# Nanobody mutants against a bacterial anti-sigma factor antagonist

Target, the anti-sigma factor antagonist: MKIKTQEYDELTVVELQGEMTSDFTEMLRNTLENVVSKRKPGIILDMSQVAFVDSKGLELLLWARDYSNENSCAFKVAGLTENCEKILEITGLYKEFDKYAELSQAVRSMA

Starting nanobody binder, numbered sequentially along the chain: QVQLVESGGGLVQAGGSLTLSCVASGRSLSRFGMGWFRQAPGKEREFVAAITRYLGITNYADSVKGRFTISRDDAKNTVYLQMNSLKPEETAVYYCAALYFPPDDSNADNYDYWGQGTQVTVSS

The two are predicted to dock like this:
């Protein structure tokens, strides 16, 4: 699991690569705490390179959404892979996130 | 601030059952994952069970799997530990704890709020 951040004036893009499981929760928490501390109005999770999410990964996504929003930081998800989108559908969580098919669409929604 | 108060402890014979309750005040438990830990005299606090905030995913210590059940009722601001088939070595003070960030829920160091504990004594 790799996490990369790209900083822009009004948002941060957090690129995730690999499988979204419990083994990276500390790394993602630390990233989100750092990003939120910059007090930008939005965070976009780029999940286009995330092949799989397990139940602990889903728990983390829900927490990340709420943590960001509680700190006045909009939380958006972009580029869900087919497998991850299906997982959100079968778990009943599809409507819980502000989702965009591509990163560019999520970026434009912040303007 | 969250205050956690455990109840339901007491003396029980080996093979018996107890239900522990943990009631929160100050803030809603719906904002936390919840865990139960125990500490016997002269030993370190050990993990018993946990339940996650959003999806209700449960985690149990190997020693209690199949005998103990954690559950939560967010409307009553309460978490429960049903303990069945109790053994004398499970005599300990049992603590309820609340966890805001969902890291390793079996690690006591990650928990943000703790109750005062309730004594469980299992006689042979």
């Amino acid at each position: 699991m790799k996490i990369k951040t790209q900083e822009y004036d009004e948002l941060t893009v957090v690129e995730l690569q690999g499988e979204m499981t419990s083994d990276f929760t500390e790394m993602l928490r630390n990233t989100l705490e750092n990003v939120v501390s910059k007090r930008k109005p939005g965070i976009i999770l780029d999940m286009s390179q995330v092949a799989f999410v397990d139940s602990k990964g889903l728990e983390l996504l829900l927490w990340a959404r709420d943590y960001s929003n509680e700190n006045s930081c909009a939380f958006k998800v972009a580029g869900l892979t087919e497998n991850c989108e299906k997982i959100l559908e079968i778990t009943g969580l599809y409507k819980e996130f502000d989702k965009y098919a591509e990163l560019s669409q999520a970026v434009r929604s912040m303007a | 601030q969250v205050q956690l108060v455990e109840s339901g402890g007491g003396l029980v014979q080996a093979g018996g059952s107890l239900t522990l309750s943990c009631v929160a005040s100050g803030r809603s438990l719906s904002r936390f994952g919840m865990g139960w830990f125990r500490q016997a005299p002269g030993k370190e606090r050990e993990f018993v069970a946990a339940i996650t905030r959003y999806l209700g995913i449960t985690n149990y210590a190997d020693s209690v799997k199949g005998r103990f059940t954690i559950s939560r009722d967010d409307a009553k601001n309460t978490v429960y530990l049903q303990m069945n088939s109790l053994k004398p070595e499970e005599t300990a003070v049992y603590y309820c704890a609340a966890l805001y960030f969902p890291p390793d829920d079996s690690n006591a160091d990650n928990y943000d709020y703790w109750g005062q504990g309730t004594q469980v004594t299992v006689s042979s």

All structures and binding changes here are computer predictions, not laboratory measurements.

## 1. Could phenylalanine in place of Tyr54, with arginine in place of Pro102, boost binding?

No, predicted binding falls sharply. In the parent, CDR2's Tyr54 lies against target Glu59, Leu62, Trp63 and Asp66 and hydrogen-bonds to Asp66, while CDR3's Pro102 rests on target Leu60 and Trp63. The mutant has no reliable docked position. Losing the hydroxyl or putting a charge on a hydrophobic patch could each be responsible.

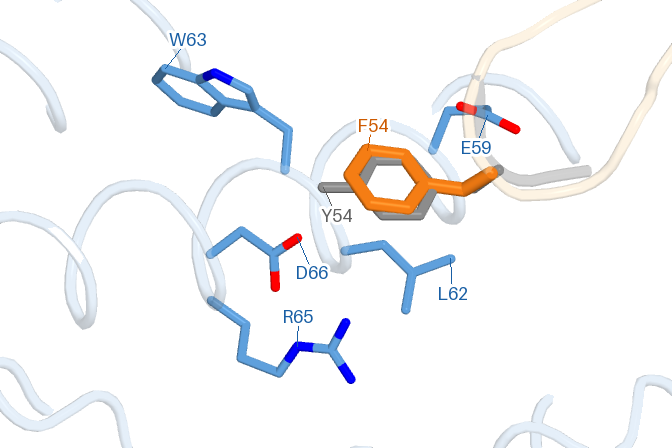
Phenylalanine in place of Tyr54 near target Glu59, Trp63 and Asp66, with the old side chain gray, the new one orange and target residues blue. These views use one predicted model apiece and draw its polar contacts as dashes; the text follows the consensus of the predictions, so the two can differ.

## 2. Is aspartate in place of Tyr54, with serine in place of Asp105, enhancing, reducing or neutral?

Strongly affinity-reducing, by prediction. The mutant's placement is uncertain. Aspartate removes the ring and brings negative charge toward target Glu59 and Asp66. That seems costlier than changing CDR3's Asp105, which only grazes target Lys56.

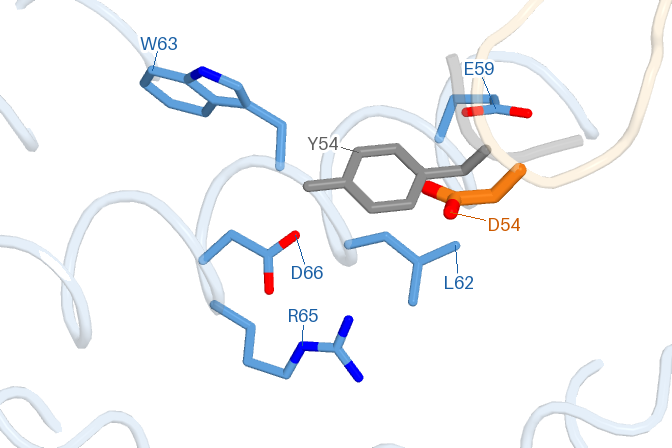
Aspartate in place of Tyr54 near target Glu59, Trp63 and Asp66.

## 3. Does tyrosine in place of Phe32 give a better, worse or equivalent binder?

A better predicted binder, and it becomes the parent. Neither ring at this CDR1 position keeps steady contact with the target. Binder Leu55 gains packing against target Glu59, so the effect may be indirect, but the contacts do not show how.

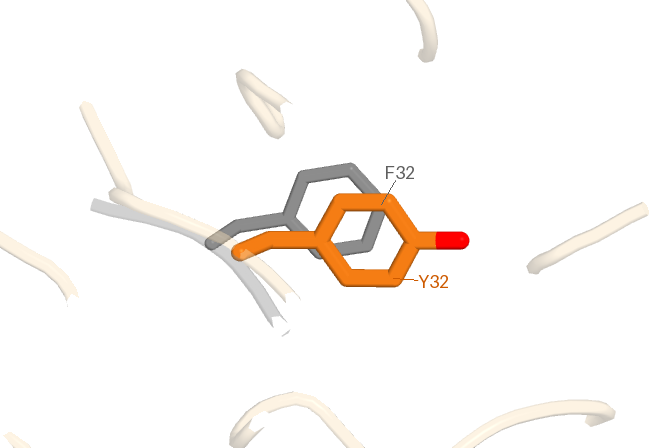
Tyrosine in place of Phe32, with no target residue close enough to draw.

## 4. How does asparagine in place of Thr52, with phenylalanine in place of Tyr54, rate?

Very harmful to predicted binding. The parent's Thr52, in CDR2, touches and hydrogen-bonds to target Glu59. Asparagine changes the reach of that polar group, and phenylalanine again lacks the hydroxyl for target Asp66. With no dependable complex, their effects cannot be separated.

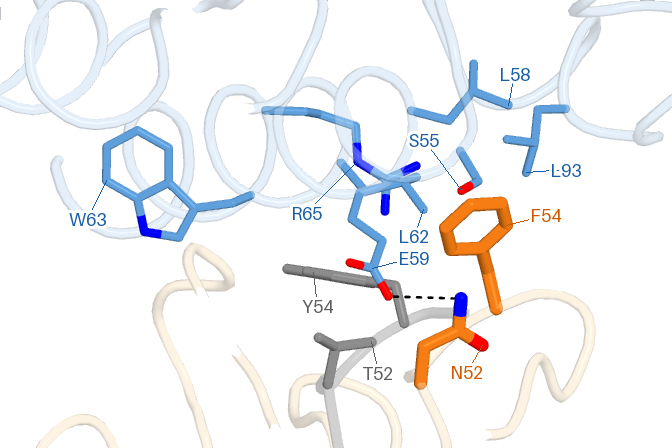
Asparagine in place of Thr52 and phenylalanine in place of Tyr54 near target Glu59, Leu62 and Trp63.

## 5. With tryptophan in place of Phe101 and glycine in place of Pro103, do we lose affinity?

No, we gain it in the prediction, and both CDR3 substitutions carry forward. Trp101 meets the same target residues as phenylalanine: Arg29, Glu33, Trp63 and Tyr67. Pro103 brushes target Arg29, whereas Gly103 brushes Thr25. Between them, binder Pro102 gains packing against Thr25 and Arg29, plus a backbone hydrogen bond to Arg29. A broader ring, a more flexible loop or both may help.

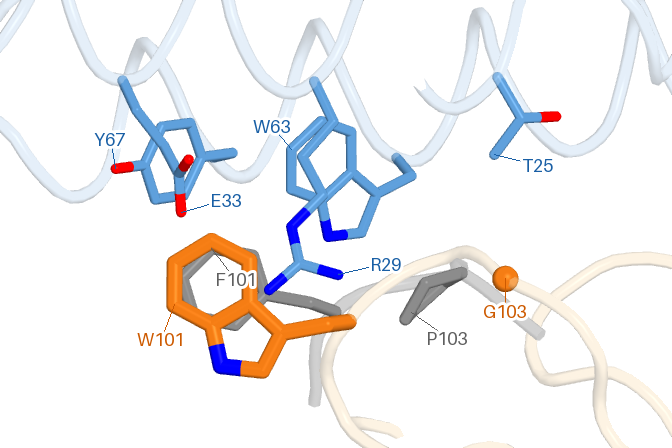
Tryptophan in place of Phe101 and glycine in place of Pro103 near target Thr25, Arg29, Trp63 and Tyr67.

## 6. Could histidine in place of Arg31, with lysine in place of Tyr54, strengthen binding?

No, the pair is predicted to weaken binding greatly. The parent's Arg31, in CDR1, forms a salt bridge with target Glu70, which the shorter, mostly neutral histidine would struggle to keep. Lysine complements the target's nearby acids but offers no flat ring for its Leu62 and Trp63. No convincing arrangement emerges.

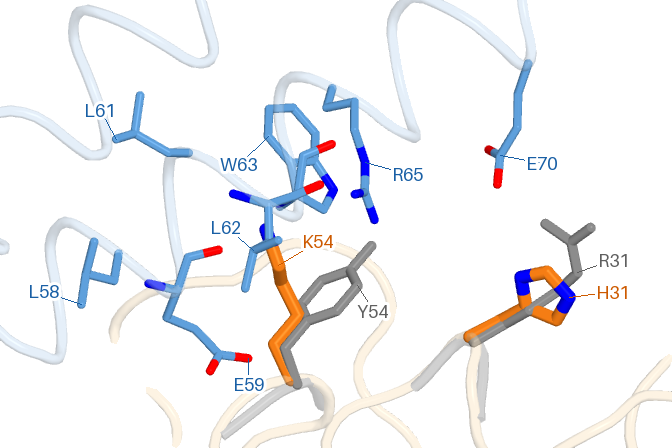
Histidine in place of Arg31 and lysine in place of Tyr54, laid onto the parent's pose near target Glu59, Trp63 and Glu70.

## 7. How would you classify serine in place of Tyr54 with valine in place of Leu55?

Strongly affinity-reducing in the model. The parent's Leu55, in CDR2, nestles against target Leu58, Glu59, Leu62 and Leu93. Both substitutions shorten side chains, and the mutant docks unreliably, plausibly because too little hydrophobic surface is covered.

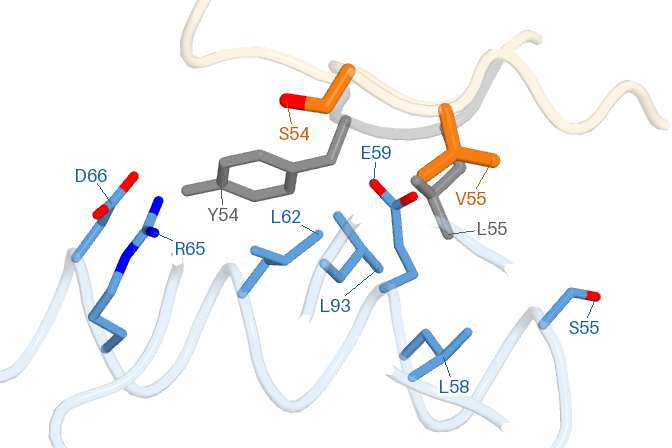
Serine in place of Tyr54 and valine in place of Leu55, laid onto the parent's pose near target Leu58, Leu62 and Asp66.

## 8. Is the binder better, worse or equivalent with arginine in place of Leu55?

Far worse, by prediction. This substitution alone leaves the complex poorly defined. Leucine suits the target's cluster of leucines, whereas a long, charged arginine probably cannot fit there without giving up favorable contact with water.

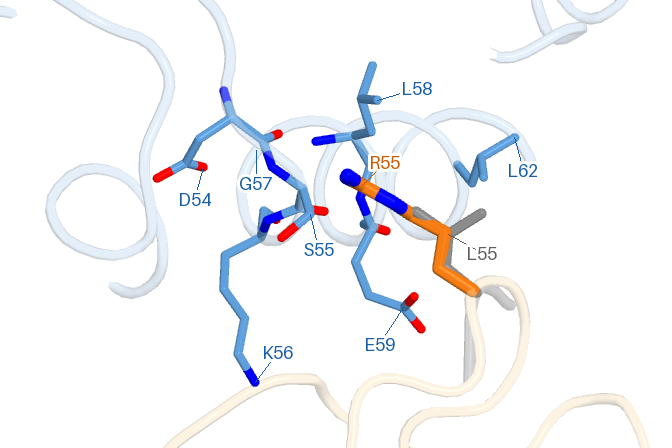
Arginine in place of Leu55, laid onto the parent's pose near target Leu58, Glu59 and Leu62.

## 9. How does tyrosine in place of Ile57 rate as a modification?

Neutral for predicted binding, so the parent stays. In CDR2, Ile57 touches target Ser55 and Lys56, and tyrosine keeps only Ser55. Binder Asp105 gains a salt bridge to Lys56. However, binder Arg53 loses its backbone hydrogen bond to target Glu59 and its salt bridge to Glu70, and Pro102 leaves target Thr25. These shifts may offset one another.

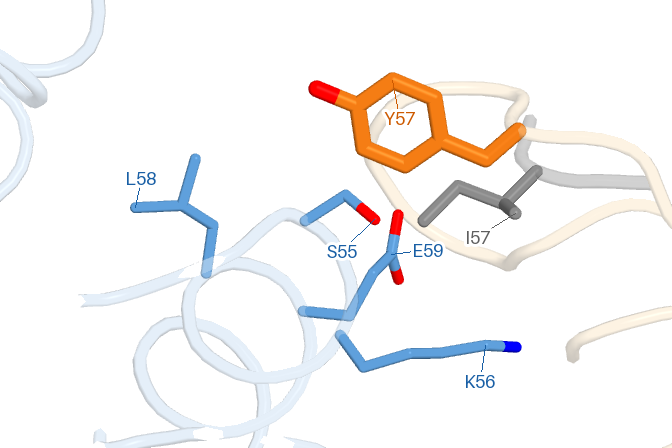
Tyrosine in place of Ile57 near target Ser55 and Lys56.

## 10. With tyrosine in place of Arg31 and lysine in place of Tyr54, does affinity drop?

Yes, predicted affinity falls steeply. Tyrosine cannot form a salt bridge with target Glu70, and lysine again removes the ring beside target Trp63. Both Lys54 mutants lack a trustworthy pose, which casts suspicion on their shared substitution without isolating it.

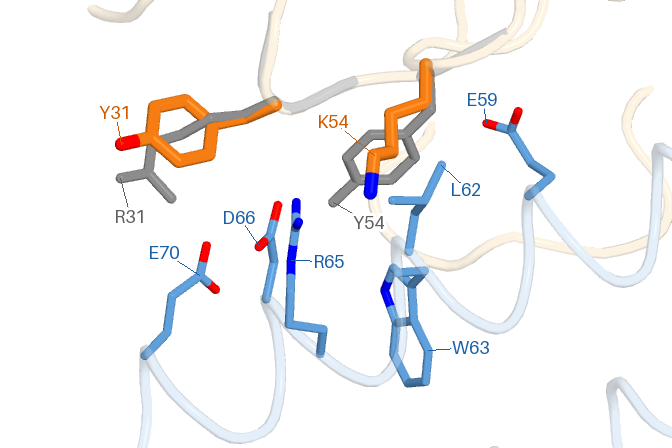
Tyrosine in place of Arg31 and lysine in place of Tyr54, laid onto the parent's pose near target Trp63, Asp66 and Glu70.

## 11. Could isoleucine in place of Leu55, with valine in place of Ile57, boost binding?

No, predicted binding drops by a wide margin. Val57 keeps target Ser55 and Lys56. Ile55 retains the backbone hydrogen bond to target Glu59 but loses all of leucine's packing. Elsewhere, binder Asp105 gains its salt bridge and Arg53 loses the one to target Glu70, as in the neutral Tyr57 mutant. Position 55 is therefore the likelier cause: isoleucine branches nearer the backbone, so equal hydrophobicity need not mean equal fit.

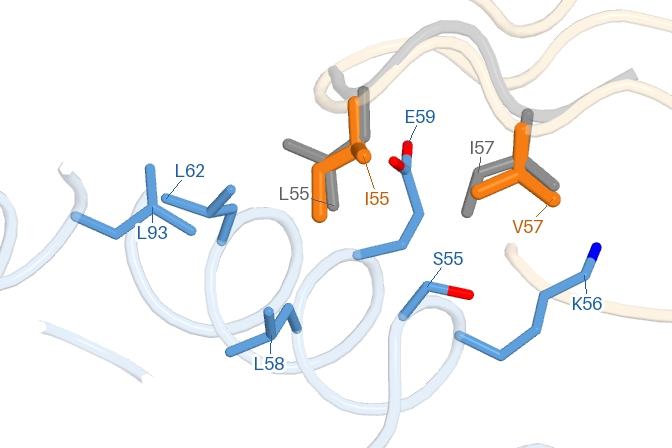
Isoleucine in place of Leu55 and valine in place of Ile57 near target Ser55, Leu58, Leu62 and Leu93.

## 12. Is leucine in place of Ile57 enhancing, reducing or neutral?

Neutral for predicted affinity, and the parent is kept. Leucine meets target Ser55 and Lys56 just as isoleucine does. This polar stretch of the target seems undemanding about side-chain shape.

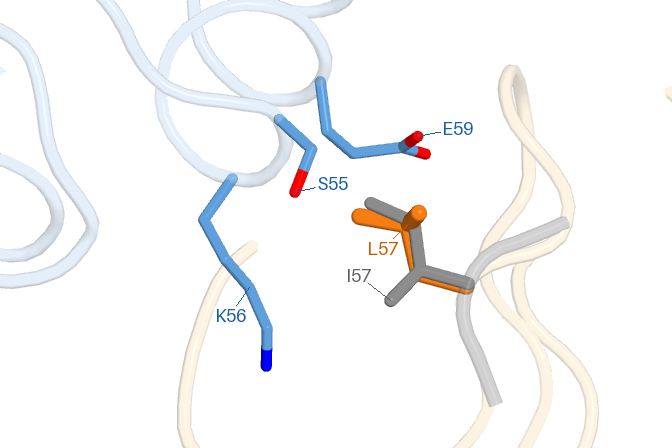
Leucine in place of Ile57 near target Ser55, Lys56 and Glu59.

## 13. Does glycine in place of Pro102, with leucine in place of Asp105, make a better, worse or equivalent binder?

A much worse binder, by prediction. The parent's Pro102 sits against target Thr25, Arg29, Leu60 and Trp63. Glycine removes that ring and loosens the backbone, while leucine removes the negative charge near target Lys56. Either could contribute to the uncertain docking.

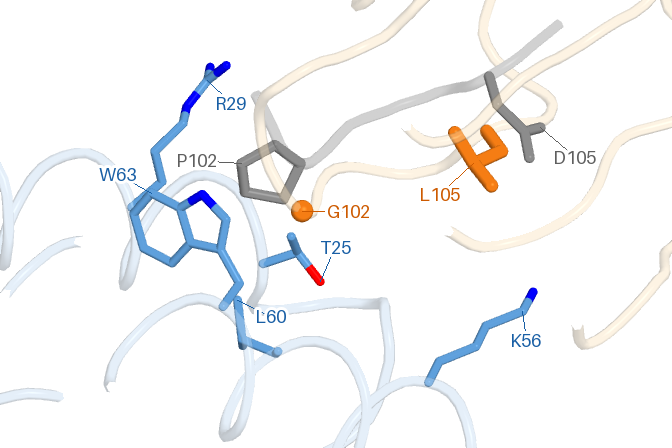
Glycine in place of Pro102 and leucine in place of Asp105 near target Arg29, Lys56, Leu60 and Trp63.

## 14. How does tyrosine in place of Thr52, with leucine in place of Tyr54, rate?

Very harmful to modelled binding. A ring may crowd target Glu59 where the small threonine hydrogen-bonds, and leucine's side chain cannot hydrogen-bond to target Asp66. The model offers no credible complex to check either idea.

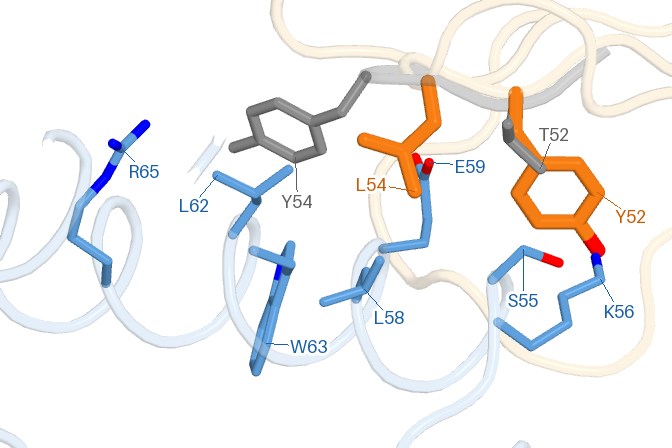
Tyrosine in place of Thr52 and leucine in place of Tyr54, laid onto the parent's pose near target Glu59, Leu62 and Trp63.

## 15. With leucine in place of Ile57 and isoleucine in place of Tyr100, do we lose affinity?

Yes, computed affinity falls a long way. In CDR3, Tyr100 lies against target Tyr67 and hydrogen-bonds to Glu70 and, through its backbone, to Trp63. Isoleucine merely skims Trp63. Among other shifts, binder Pro102 loses target Arg29 and Leu57 lacks the Lys56 contact. Since Leu57 alone is neutral, losing the tyrosine is the probable cause.

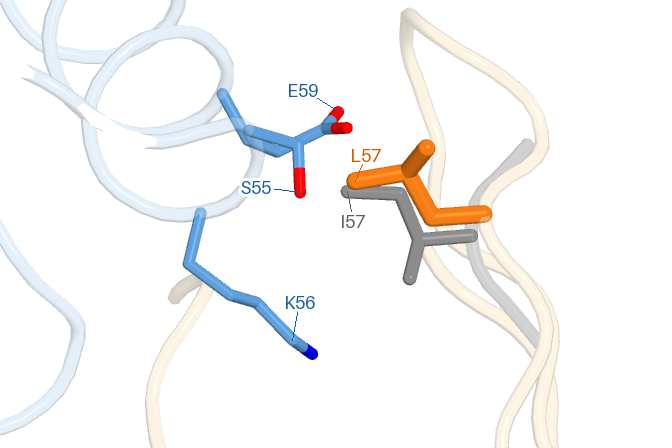
Leucine in place of Ile57 near target Ser55, Lys56 and Glu59.

## 16. Could isoleucine in place of Pro102, with histidine in place of Gly103, improve binding?

No, binding is predicted to weaken greatly. Ile102 keeps proline's contacts except the packing against target Arg29, and His103 adds a hydrogen bond to that arginine. The contacts hardly explain so large a fall. The proline-glycine pair may support a loop shape that these residues hold less well.

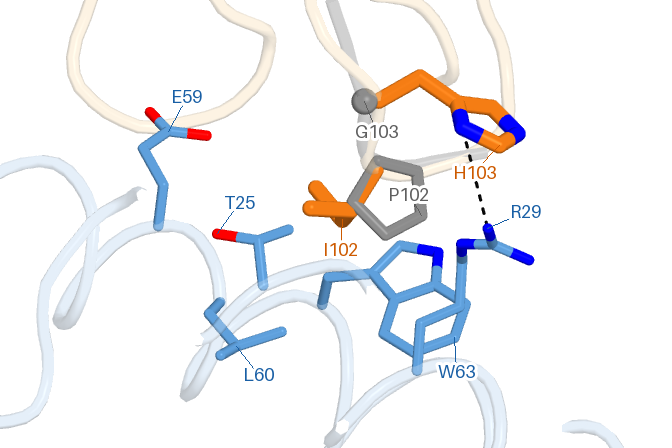
Isoleucine in place of Pro102 and histidine in place of Gly103 near target Thr25, Arg29 and Trp63.

## 17. How would you classify aspartate in place of Pro102?

Strongly affinity-reducing, in the prediction. Proline's close packing gives way to glancing contact with target Thr25, Lys56, Glu59 and Trp63. CDR2 suffers too: Arg53 loses its backbone hydrogen bond to target Glu59, and Leu55 leaves target Leu58. This single substitution supports the idea that the site needs proline's compact, rigid, nonpolar ring.

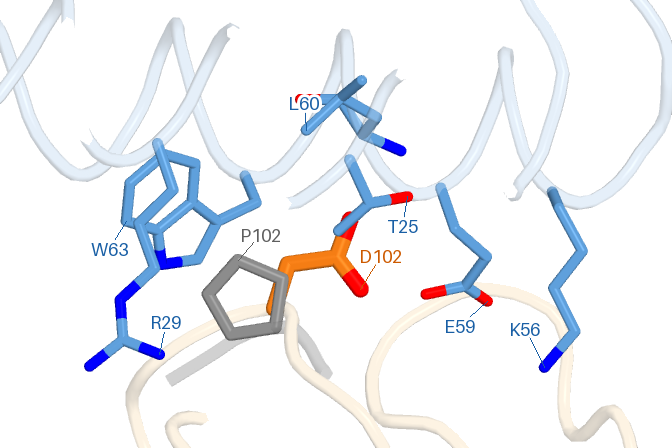
Aspartate in place of Pro102 near target Thr25, Glu59, Leu60 and Trp63.

## 18. Is the binder better, worse or equivalent with phenylalanine in place of Tyr100 and isoleucine in place of Gly103?

Far worse, according to the model. Phe100 loses tyrosine's hydrogen bonds and its contact with target Tyr67, only brushing Trp63. Ile103 settles against target Arg29, but binder Pro102 loses its hydrogen bond there and its Thr25 contact. Binder Arg53 also loses target Glu70. The missing hydroxyl, the bulk at 103 or both may be responsible.

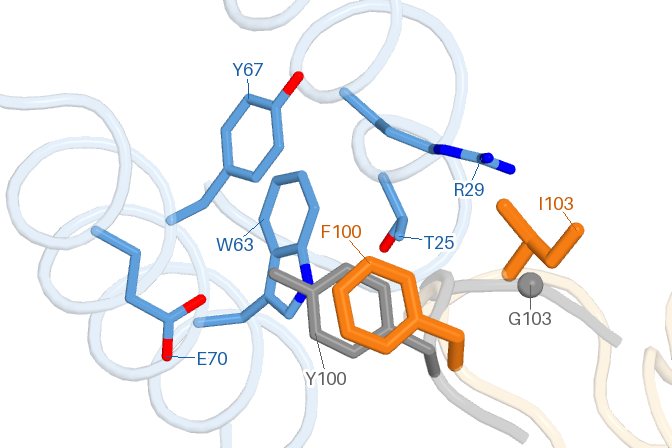
Phenylalanine in place of Tyr100 and isoleucine in place of Gly103 near target Arg29, Trp63, Tyr67 and Glu70.

## 19. How does serine in place of Arg31, with glycine in place of Leu99, rate?

Beneficial to predicted binding, and both substitutions are kept. Ser31 gives up the salt bridge to target Glu70, and CDR3 position 99 has no steady target contact before or after. Yet binder Tyr100 gains packing against target Trp63, and Asp105 forms a salt bridge with target Lys56. Smaller side chains may let CDR3 settle better. The dispensable Arg31 bridge also points toward Lys54 as the trouble in mutants 6 and 10.

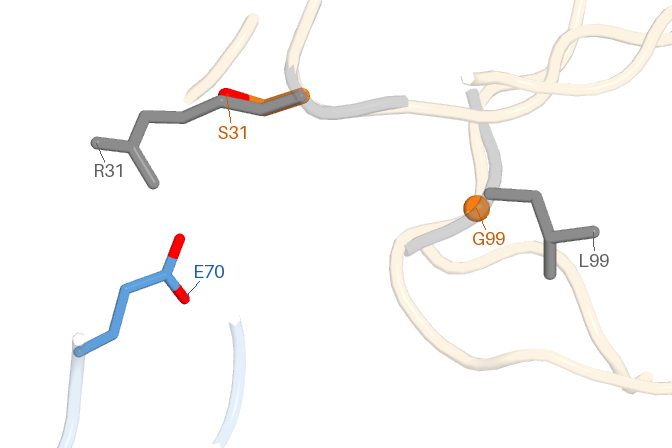
Serine in place of Arg31 and glycine in place of Leu99, with target Glu70 drawn.

## What do the predictions favor against this target?

Mutant 19 is the best overall, with a confidently modelled interface and far better predicted binding than the start. It carries Ser31, Tyr32, Gly99, Trp101 and Gly103.

Final sequence: QVQLVESGGGLVQAGGSLTLSCVASGRSLSSYGMGWFRQAPGKEREFVAAITRYLGITNYADSVKGRFTISRDDAKNTVYLQMNSLKPEETAVYYCAAGYWPGDDSNADNYDYWGQGTQVTVSS

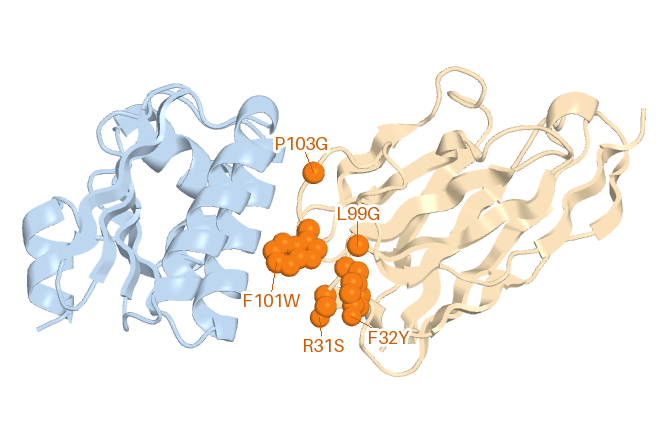
The final complex, with the target pale blue, the binder pale orange and side chains that differ from the start as orange spheres.

The predictions favor a binder that surrounds target Trp63 with rings and hydrogen-bonds to the acidic residues along the same helix. In CDR2, that means a small hydroxyl at 52 for target Glu59, arginine at 53 for Asp66, tyrosine at 54 for Leu62, Trp63 and Asp66, and leucine at 55 for Leu58 and Leu62. Every mutant lacking Tyr54 fares far worse, though each carries a second substitution.

In CDR3, they favor tyrosine at 100 for target Trp63, Tyr67 and Glu70, a large aromatic at 101 for Arg29, Glu33, Trp63 and Tyr67, and proline at 102 for Thr25, Arg29, Leu60 and Trp63. Binder Asp105 pairs with target Lys56, although that bridge also appears in much poorer mutants.

Binder position 57 tolerates isoleucine, leucine or tyrosine. Tyr32 helps without steady target contact, while small residues at 31, 99 and 103 have support only from paired substitutions. The predictions argue against charge at 55 or 102, and more tentatively against branching near the backbone at 55, bulk at 103 and removing the hydroxyl from Tyr54 or Tyr100.